Client: The target is an SCP2 domain-containing protein from Chlorarachniophyceae, possibly just one domain of it: MCGLFSGLKSDKIFALMQMGIKAQGEDLVKKIKAVFRFDITKKGKTVKYWLVDLKNGSGKIEEAKKTTKAQCTIKISDRNFAKLMKGTLNPMTAFTTGAVKVTGNVMLAMKLQKLTKLVKQAAPMSKL

The starting antibody Fv, numbered sequentially along each chain, is: VH: EVQLVESGGGLVKPGGSLKLSCAASGFTFSDYSMSWVRQTPEKRLEWVAMISNVNNPTYYPDSVKGRFTISRDNAKNTLYLQMSSLRSEDTAMYYCARLDRELSFDYWGQGTLVTVSS VL: DIQMTQSPASQSASLGESVTITCLASQTIDDDLAWYQQKPGKSPQLLIYAADELEDGVPSRFSGSGSGTKFSFKISSLQAEDFVSYYCQQFTGIKATFGGGTKLEIK

Predicted complex (target, then binder):
């Protein structure tokens, strides 16, 4: 595990979401009530795991492990994660083409659109 | 290693039918959307079919819609292209290609030649 | 449908030189562009995805750039094996389209 921000676009996005949780976490927990794990890939290999807990307390986002449990697991490349959060990749196209793989409760994945608003509120779109 | 091996090409008269196969190995076949891409004698590359790995919906350009059917058998790790009402402009090398999570074709077979001629 | 206009159709160059190939999209495709190399008698091989990301095992003399509608592909310090054909391809939606190709020939 070499260096924070070792070139992953998702690292900046998760940092922005951590900031957004500080301000809006209680409301998001009420709206979402779910625990997610993101498996971020680069060149076909998972290079980082993130836990997004929007079920408990006022919410929490932190680096995770392959063994970390979640109700919904989302496997996506670093680049395509950034495009989804920017709104330049259609979620249905990503799902259909296999750009994103969702395991567990797929209906919970639909609630993740609320996270894109956190990122937009915390940073200009050009920074994604 | 990922391998894709096409078969079933040959010479067929206009109006005829042909079924292509692509044997996949070296990866979890059911995890990937798959495509057929053809290369014409003029060396133009043309996408002709895609089948999603999510409940197997299929997609075609207008040029082959209604004449070509892509399908897959995940138990046999095999992709198919059923072609019917073949025309001379369908003459091409037909490639099986895997769609990766970066939305590009990361692996291609060696191709199988389809010639439509009187 | 999105049309990809690739230029030039052919290009001559000498060993050790650099060349640039361009693709223009008829509408924005963000960075959903790939570059392929095709050797005679072989299938295409992916070199670059997402406009500027090198596929594993691809030499660093290959590079890509651009976003939106204009994209460039560059080979620095041409090697003998580089004098083959190259194609761009967009995949913004489900319907992929390819550029017309560029054949690179040795002087």
């Amino acid at each position: 595990m070499c260096g924070l921000f070792s070139g992953l676009k998702s690292d900046k996005i998760f940092a922005l979401m951590q900031m957004g949780i500080k301000a809006q976490g209680e409301d998001l927990v009420k709206k979402i009530k779910a625990v997610f794990r993101f498996d971020i890939t680069k060149k076909g290999k998972t290079v980082k795991y993130w836990l997004v807990d929007l079920k408990n307390g006022s919410g929490k986002i932190e680096e995770a492990k392959k063994t970390t449990k979640a109700q919904c697991t989302i496997k996506i490349s670093d680049r395509n994660f950034a495009k989804l959060m920017k709104g330049t990749l259609n979620p249905m196209t990503a799902f259909t083409t296999g750009a994103v793989k969702v395991t567990g409760n797929v209906m919970l994945a639909m609630k993740l659109q609320k996270l894109t608003k956190l990122v937009k509120q915390a940073a200009p779109m050009s920074k994604l | 290693e990922v391998q894709l091996v096409e078969s079933g090409g040959g010479l067929v008269k206009p109006g005829g039918s042909l079924k292509l196969s692509c044997a996949a190995s070296g990866f979890t076949f059911s995890d990937y959307s798959m495509s057929w891409v053809r290369q014409t004698p003029e060396k133009r590359l043309e996408w002709v079919a895609m089948i999603s790995n999510v409940n197997n919906p299929t997609y075609y350009p207008d040029s082959v819609k209604g004449r070509f059917t892509i399908s897959r058998d995940n138990a046999k790790n095999t992709l198919y292209l059923q072609m019917s009402s073949l025309r001379s402009e369908d003459t091409a090398m037909y490639y099986c290609a895997r769609l990766d999570r970066e939305l590009s074709f990361d692996y291609w077979g060696q191709g199988t030649l389809v010639t439509v001629s009187s | 449908d999105i049309q990809m206009t690739q230029s030039p159709a052919s290009q001559s160059a000498s060993l050790g030189e650099s060349v640039t190939i361009t693709c223009l999209a008829s509408q924005t495709i963000d960075d959903d562009l790939a570059w392929y190399q095709q050797k005679p008698g072989k299938s295409p091989q992916l070199l670059i995805y997402a406009a500027d990301e090198l596929e594993d095992g691809v030499p660093s003399r290959f590079s890509g750039s651009g976003s939106g509608t204009k994209f460039s592909f560059k080979i620095s310090s041409l090697q003998a094996e580089d004098f083959v054909s190259y194609y761009c391809q967009q995949f913004t939606g489900i319907k992929a389209t390819f550029g017309g190709g560029t054949k690179l020939e040795i002087k």

Consultant: The structures and the effect of every mutation are computed predictions, not measurements.

Client: If the heavy S33T mutant were built, would it bind better than the starting design?

Consultant: Probably not; they are predicted to be about even. Heavy S33, in CDR-H1, hydrogen-bonds to the backbone of target T97. Threonine keeps that bond, adds one to the backbone of target T96 and rests against T97. However, heavy M50 loses touch with target T97, and heavy R101 loses its bond to target G98, so gains and losses may cancel. The starting design remains our template, the best so far.

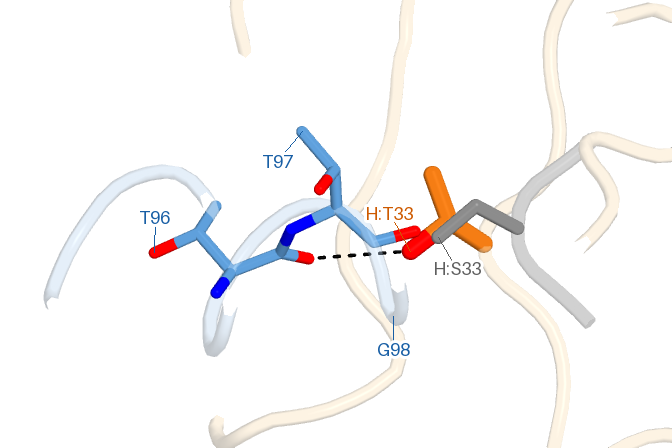
Heavy S33T beside target T96, T97 and G98, with the old side chain gray, the new one orange and target residues blue. Throughout, dashed lines are the polar contacts of just the one model drawn; the text goes by what most predictions agree on, which may be fewer bonds.

Client: Choose one predicted label for light D31W: beneficial, detrimental or neutral.

Consultant: Detrimental, and strongly so. Light D31, in CDR-L1, forms salt bridges with R79 and K83 on a target helix. With tryptophan there, the complex cannot be placed reliably. Trading a small acid for a bulky neutral ring probably leaves that positive patch without an important partner. The aspartate stays.

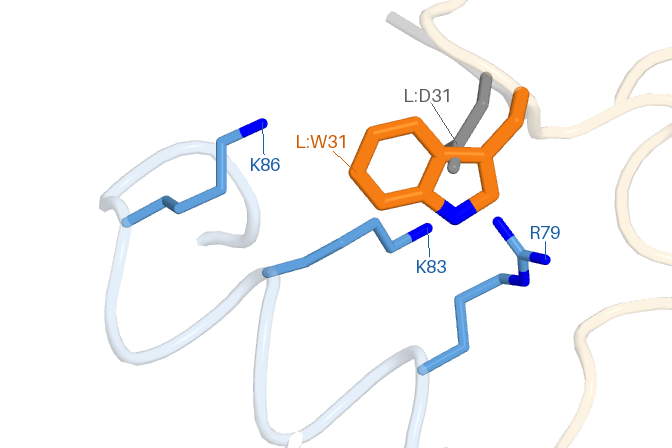
Light D31W near target R79, K83 and K86.

Client: In what direction, if any, would heavy L103F move binding?

Consultant: Upward, the prediction says. The leucine, in CDR-H3, touches only target A99, whereas phenylalanine also reaches target L89 and T97. The larger ring seems to fill this mostly nonpolar spot more completely. Elsewhere, heavy R101 settles against target K101 and light I94 against target T96, while heavy M50 leaves target T97 and light D56 loses its salt bridge to target K43. This mutant becomes the template.

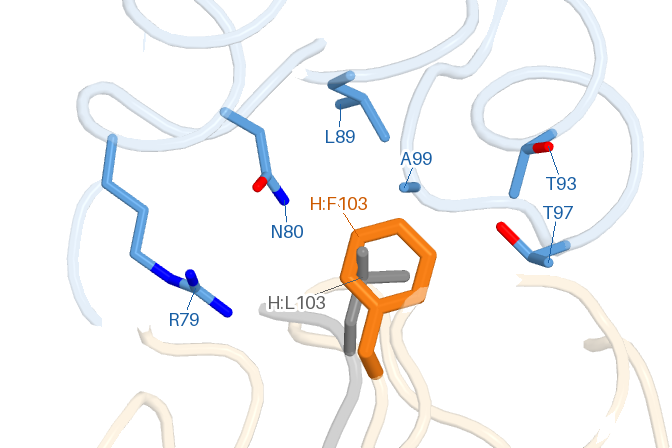
Heavy L103F among target residues including L89, T97 and A99.

Client: Would heavy E102D + light D31F help or hurt the interaction?

Consultant: Hurt, and badly, according to the prediction. In the template, heavy E102 in CDR-H3 hydrogen-bonds to target S77 and holds target R79 through a salt bridge and a backbone hydrogen bond. Light D31 pairs with target R79 and K83. The mutant yields no dependable arrangement of the partners. Shortening one acid and removing the other may undermine the hold on R79, though I can't divide the blame. Neither is kept.

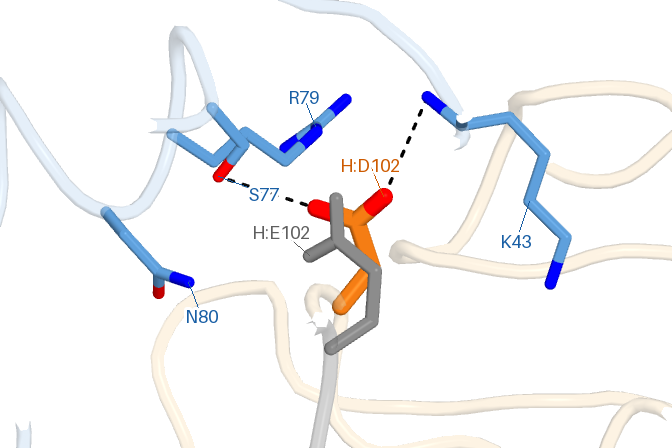
Heavy E102D near target K43, S77, R79 and N80.

Client: Suppose heavy S33N + light L54K were made. Would it outdo the template?

Consultant: Probably not; it is expected to fall short. In this template heavy S33 bonds to the backbone of both target T96 and T97, and asparagine keeps only the T97 bond. Light 54, in CDR-L2, merely grazes target K43 as either residue.

The binding pose also shifts. Heavy E102 gains close contact with target R79 and light D31 a salt bridge to target K9, but heavy S52, V54 and Y59 lose their snug fit against target F95 and T96. That loosening of CDR-H2 may be the cost, although either mutation could cause it. Both are dropped.

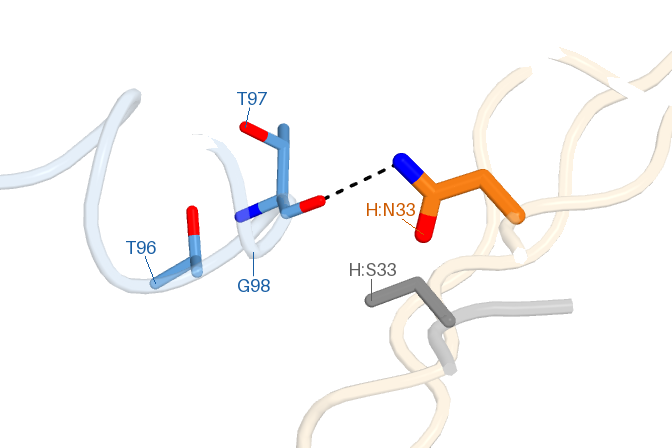
Heavy S33N beside target T96, T97 and G98.

Client: Is heavy R101M predicted to be beneficial, detrimental or neutral?

Consultant: Beneficial. This CDR-H3 arginine lies against target A99 and K101 and bonds to the backbone of target G98, but it puts a positive charge beside that lysine. Methionine gives up the G98 bond, keeps the other contacts, including a backbone hydrogen bond to target N80, and adds target K75 and I76. It likely gains by removing repulsion while remaining long and flexible. Nearby, heavy D31 trades its salt bridge with target K101 for a backbone hydrogen bond. The template now carries heavy R101M + L103F.

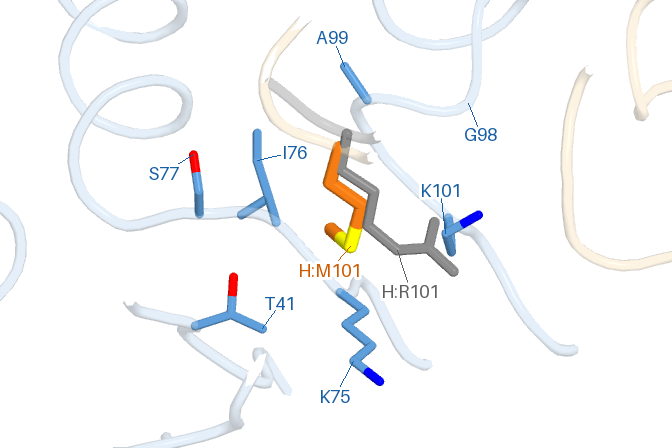
Heavy R101M among target residues including K75, I76, G98, A99 and K101.

Client: Which way, if any, would heavy M101H move binding?

Consultant: Downward, by the prediction. Histidine retains the backbone bond to target N80 but loses methionine's contacts with target K75, I76, A99 and K101. Light D30 gains a hydrogen bond to target T88, while heavy D31 and S33 lose theirs to target K101 and T96, respectively. A short, polar ring apparently cannot follow this surface as methionine does, so methionine stays.

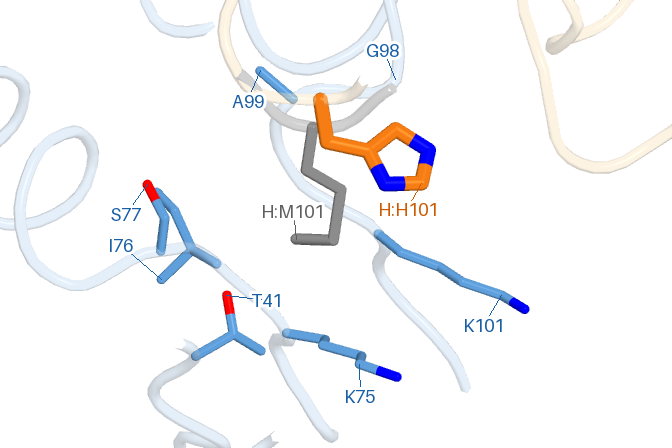
Heavy M101H near target K75, I76, A99 and K101.

Client: Would heavy S33P help or hurt?

Consultant: It is predicted to hurt a great deal. The serine bonds to the backbone of target T96 and T97, and with proline no credible complex emerges. Proline has no hydroxyl to make those bonds, and its ring may also distort CDR-H1. The template is unchanged.

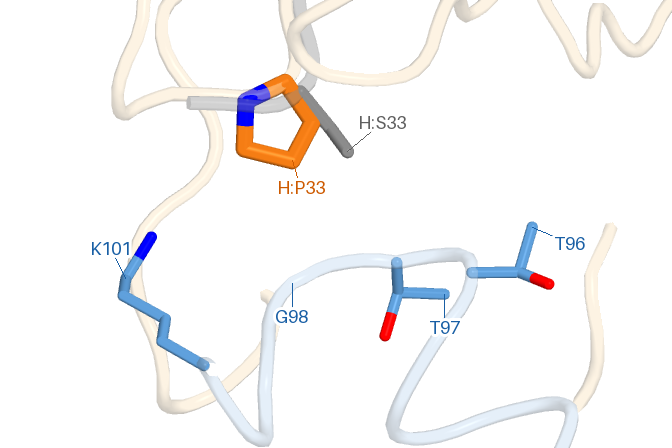
Heavy S33P laid onto the earlier design's pose, near target T96, T97, G98 and K101.

Client: Assuming heavy M101W were built, would it beat the template?

Consultant: Probably not; the prediction puts it far behind. Methionine fits along target K75, I76, A99 and K101, but the tryptophan mutant has no trustworthy pose in which to read contacts. Taken with histidine, this suggests that the site suits a flexible chain better than a rigid ring, even a hydrophobic one. We keep methionine.

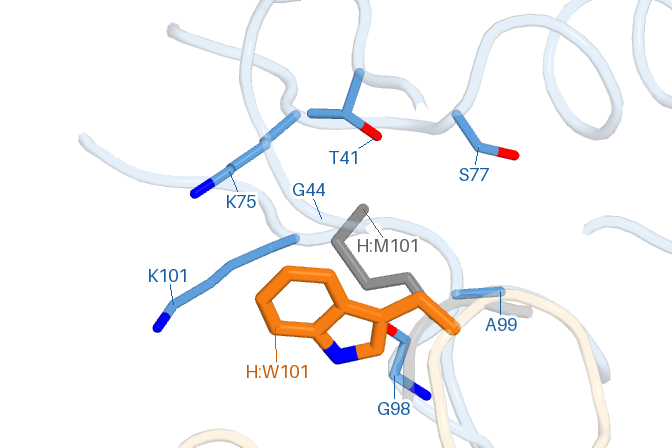
Heavy M101W near target residues including K75, S77, A99 and K101.

Client: Pick a predicted label for light T92S: beneficial, detrimental or neutral.

Consultant: Neutral. This CDR-L3 threonine only brushes target T93, and serine makes no lasting contact. Light I94 also slips away from target T96, at no evident cost. The threonine's methyl group seems to matter little, and the template stands.

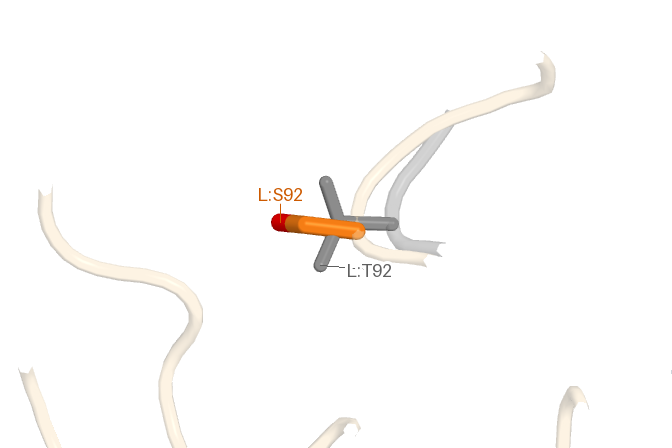
Light T92S, with no target residue close enough to be drawn.

Client: In what direction, if any, would heavy S33H take binding?

Consultant: Sharply downward, as modelled. In place of serine's bonds to target T96 and T97, we get a complex too uncertain to interpret. Histidine can form hydrogen bonds, but is probably too large so close to the target backbone. Of the replacements tried here, only threonine has held level, which points to a need for a small hydroxyl-bearing residue. Serine stays.

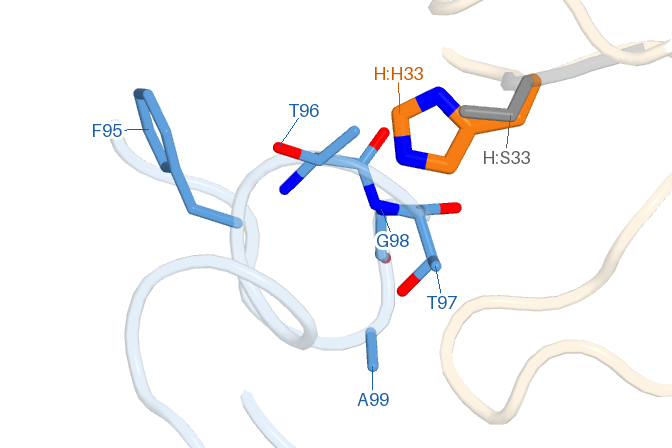
Heavy S33H laid onto the earlier design's pose, near target F95 through A99.

Client: Does heavy V54Y help or hurt the interaction?

Consultant: Neither, really, in the prediction. This CDR-H2 valine leans on target F95, and tyrosine does the same without finding another partner. The spot appears to have room for a ring but no particular use for it. The template keeps valine.

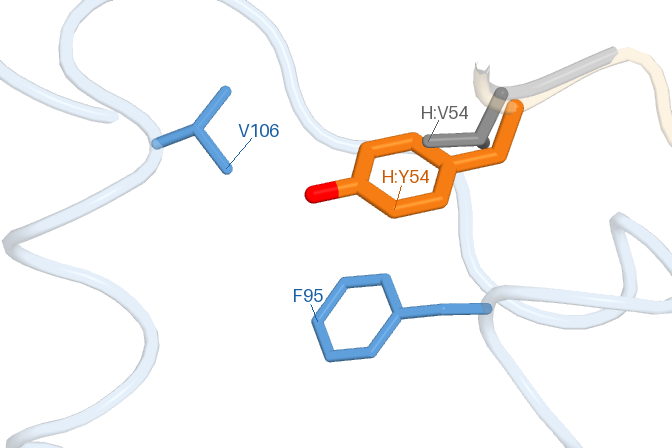
Heavy V54Y near target F95 and V106.

Client: If heavy Y32W + N53W were built, would it bind better than the template?

Consultant: Most likely, yes, going by the prediction. Heavy Y32, in CDR-H1, hardly reaches target K101, whereas tryptophan lies against it. Heavy N53, in CDR-H2, only skims target F95 through G98 and K101. Tryptophan there hydrogen-bonds to the backbone of F95 and presses against F95, G98 and K101.

Broad rings suit both a phenylalanine and the long stem of a lysine, so they plausibly turn glancing contacts into firm ones. Neither mutation is tested alone, so the credit belongs to the pair. Both join the template.

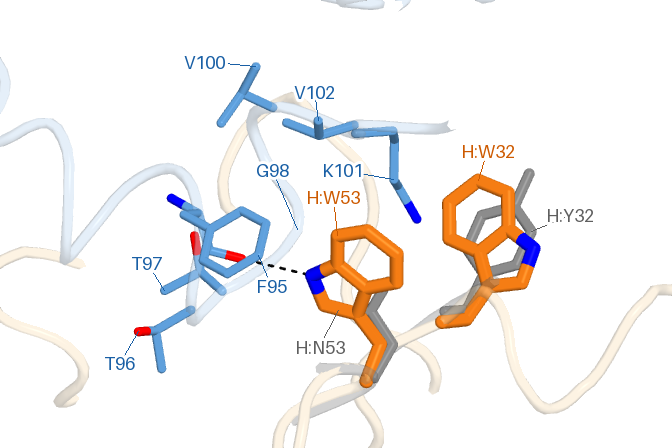
Heavy Y32W + N53W near target residues including F95, G98 and K101.

Client: How would the prediction label light A50W + F91Y: beneficial, detrimental or neutral?

Consultant: Detrimental, by a wide margin. Light A50, in CDR-L2, sits against target R79, and tryptophan touches both R79 and S77. Light F91, in CDR-L3, rests on target T97, a contact that tyrosine loses.

Light E53 and E55 gain salt bridges to target R79 and K43, respectively, and heavy M50 regains target T97. But heavy E102 loses its salt bridge and backbone bond to R79, and heavy M101 leaves target A99. The added bulk may displace CDR-H3, though the two mutations' effects can't be separated. Neither is adopted.

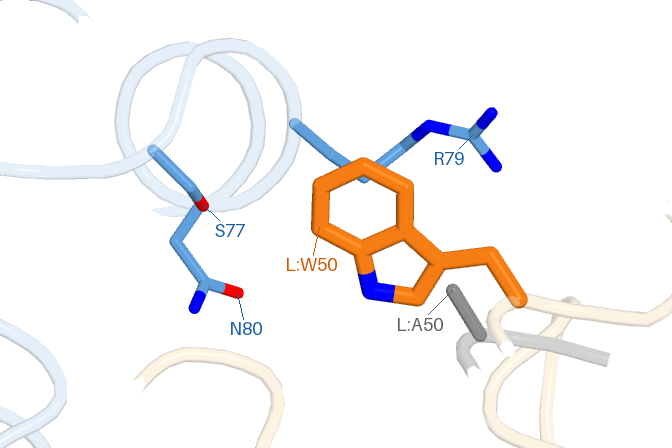
Light A50W near target S77, R79 and N80.

Client: Which design is best overall?

Consultant: The one with heavy Y32W + N53W + R101M + L103F and an unchanged light chain. Its interface is confidently modelled, and it is predicted to bind far better than the starting design.

Its sequence is: VH: EVQLVESGGGLVKPGGSLKLSCAASGFTFSDWSMSWVRQTPEKRLEWVAMISWVNNPTYYPDSVKGRFTISRDNAKNTLYLQMSSLRSEDTAMYYCARLDMEFSFDYWGQGTLVTVSS VL: DIQMTQSPASQSASLGESVTITCLASQTIDDDLAWYQQKPGKSPQLLIYAADELEDGVPSRFSGSGSGTKFSFKISSLQAEDFVSYYCQQFTGIKATFGGGTKLEIK

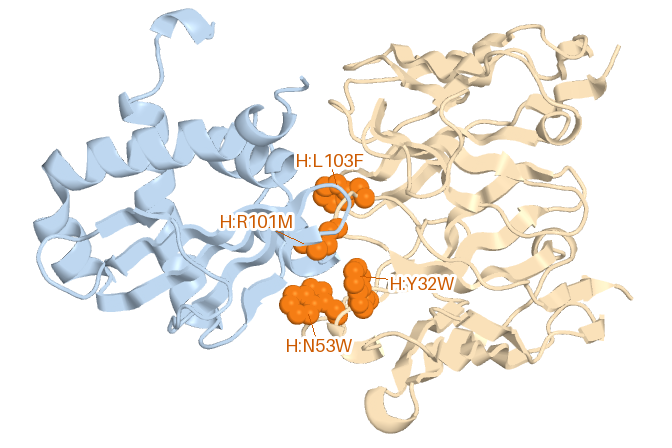
The whole final complex, with the target pale blue, the binder pale orange and side chains that differ from the start as orange spheres.

Client: What does this target want from a binder?

Consultant: The predictions favor acids facing target R79 and K83, supplied by light D30, D31 and D32 and heavy E102. Around target F95 through K101, they favor close nonpolar contact combined with hydrogen bonds to the target backbone. That means serine or threonine at heavy 33, flexible and uncharged methionine at heavy 101, phenylalanine at heavy 103, and the tryptophan pair at heavy 32 and 53. Heavy S52, Y59 and L99 and light F91 support the hold on target T96 and T97, while heavy 54 and light 92 tolerate the substitutions tried.

They argue against an aromatic in place of light D31, proline or histidine at heavy 33, and arginine or the rings tried at heavy 101. Enlarging light 50 and 91 together is also disfavored. Extra bulk seems to pay where it fills a loose contact and leaves the salt bridges and backbone bonds intact.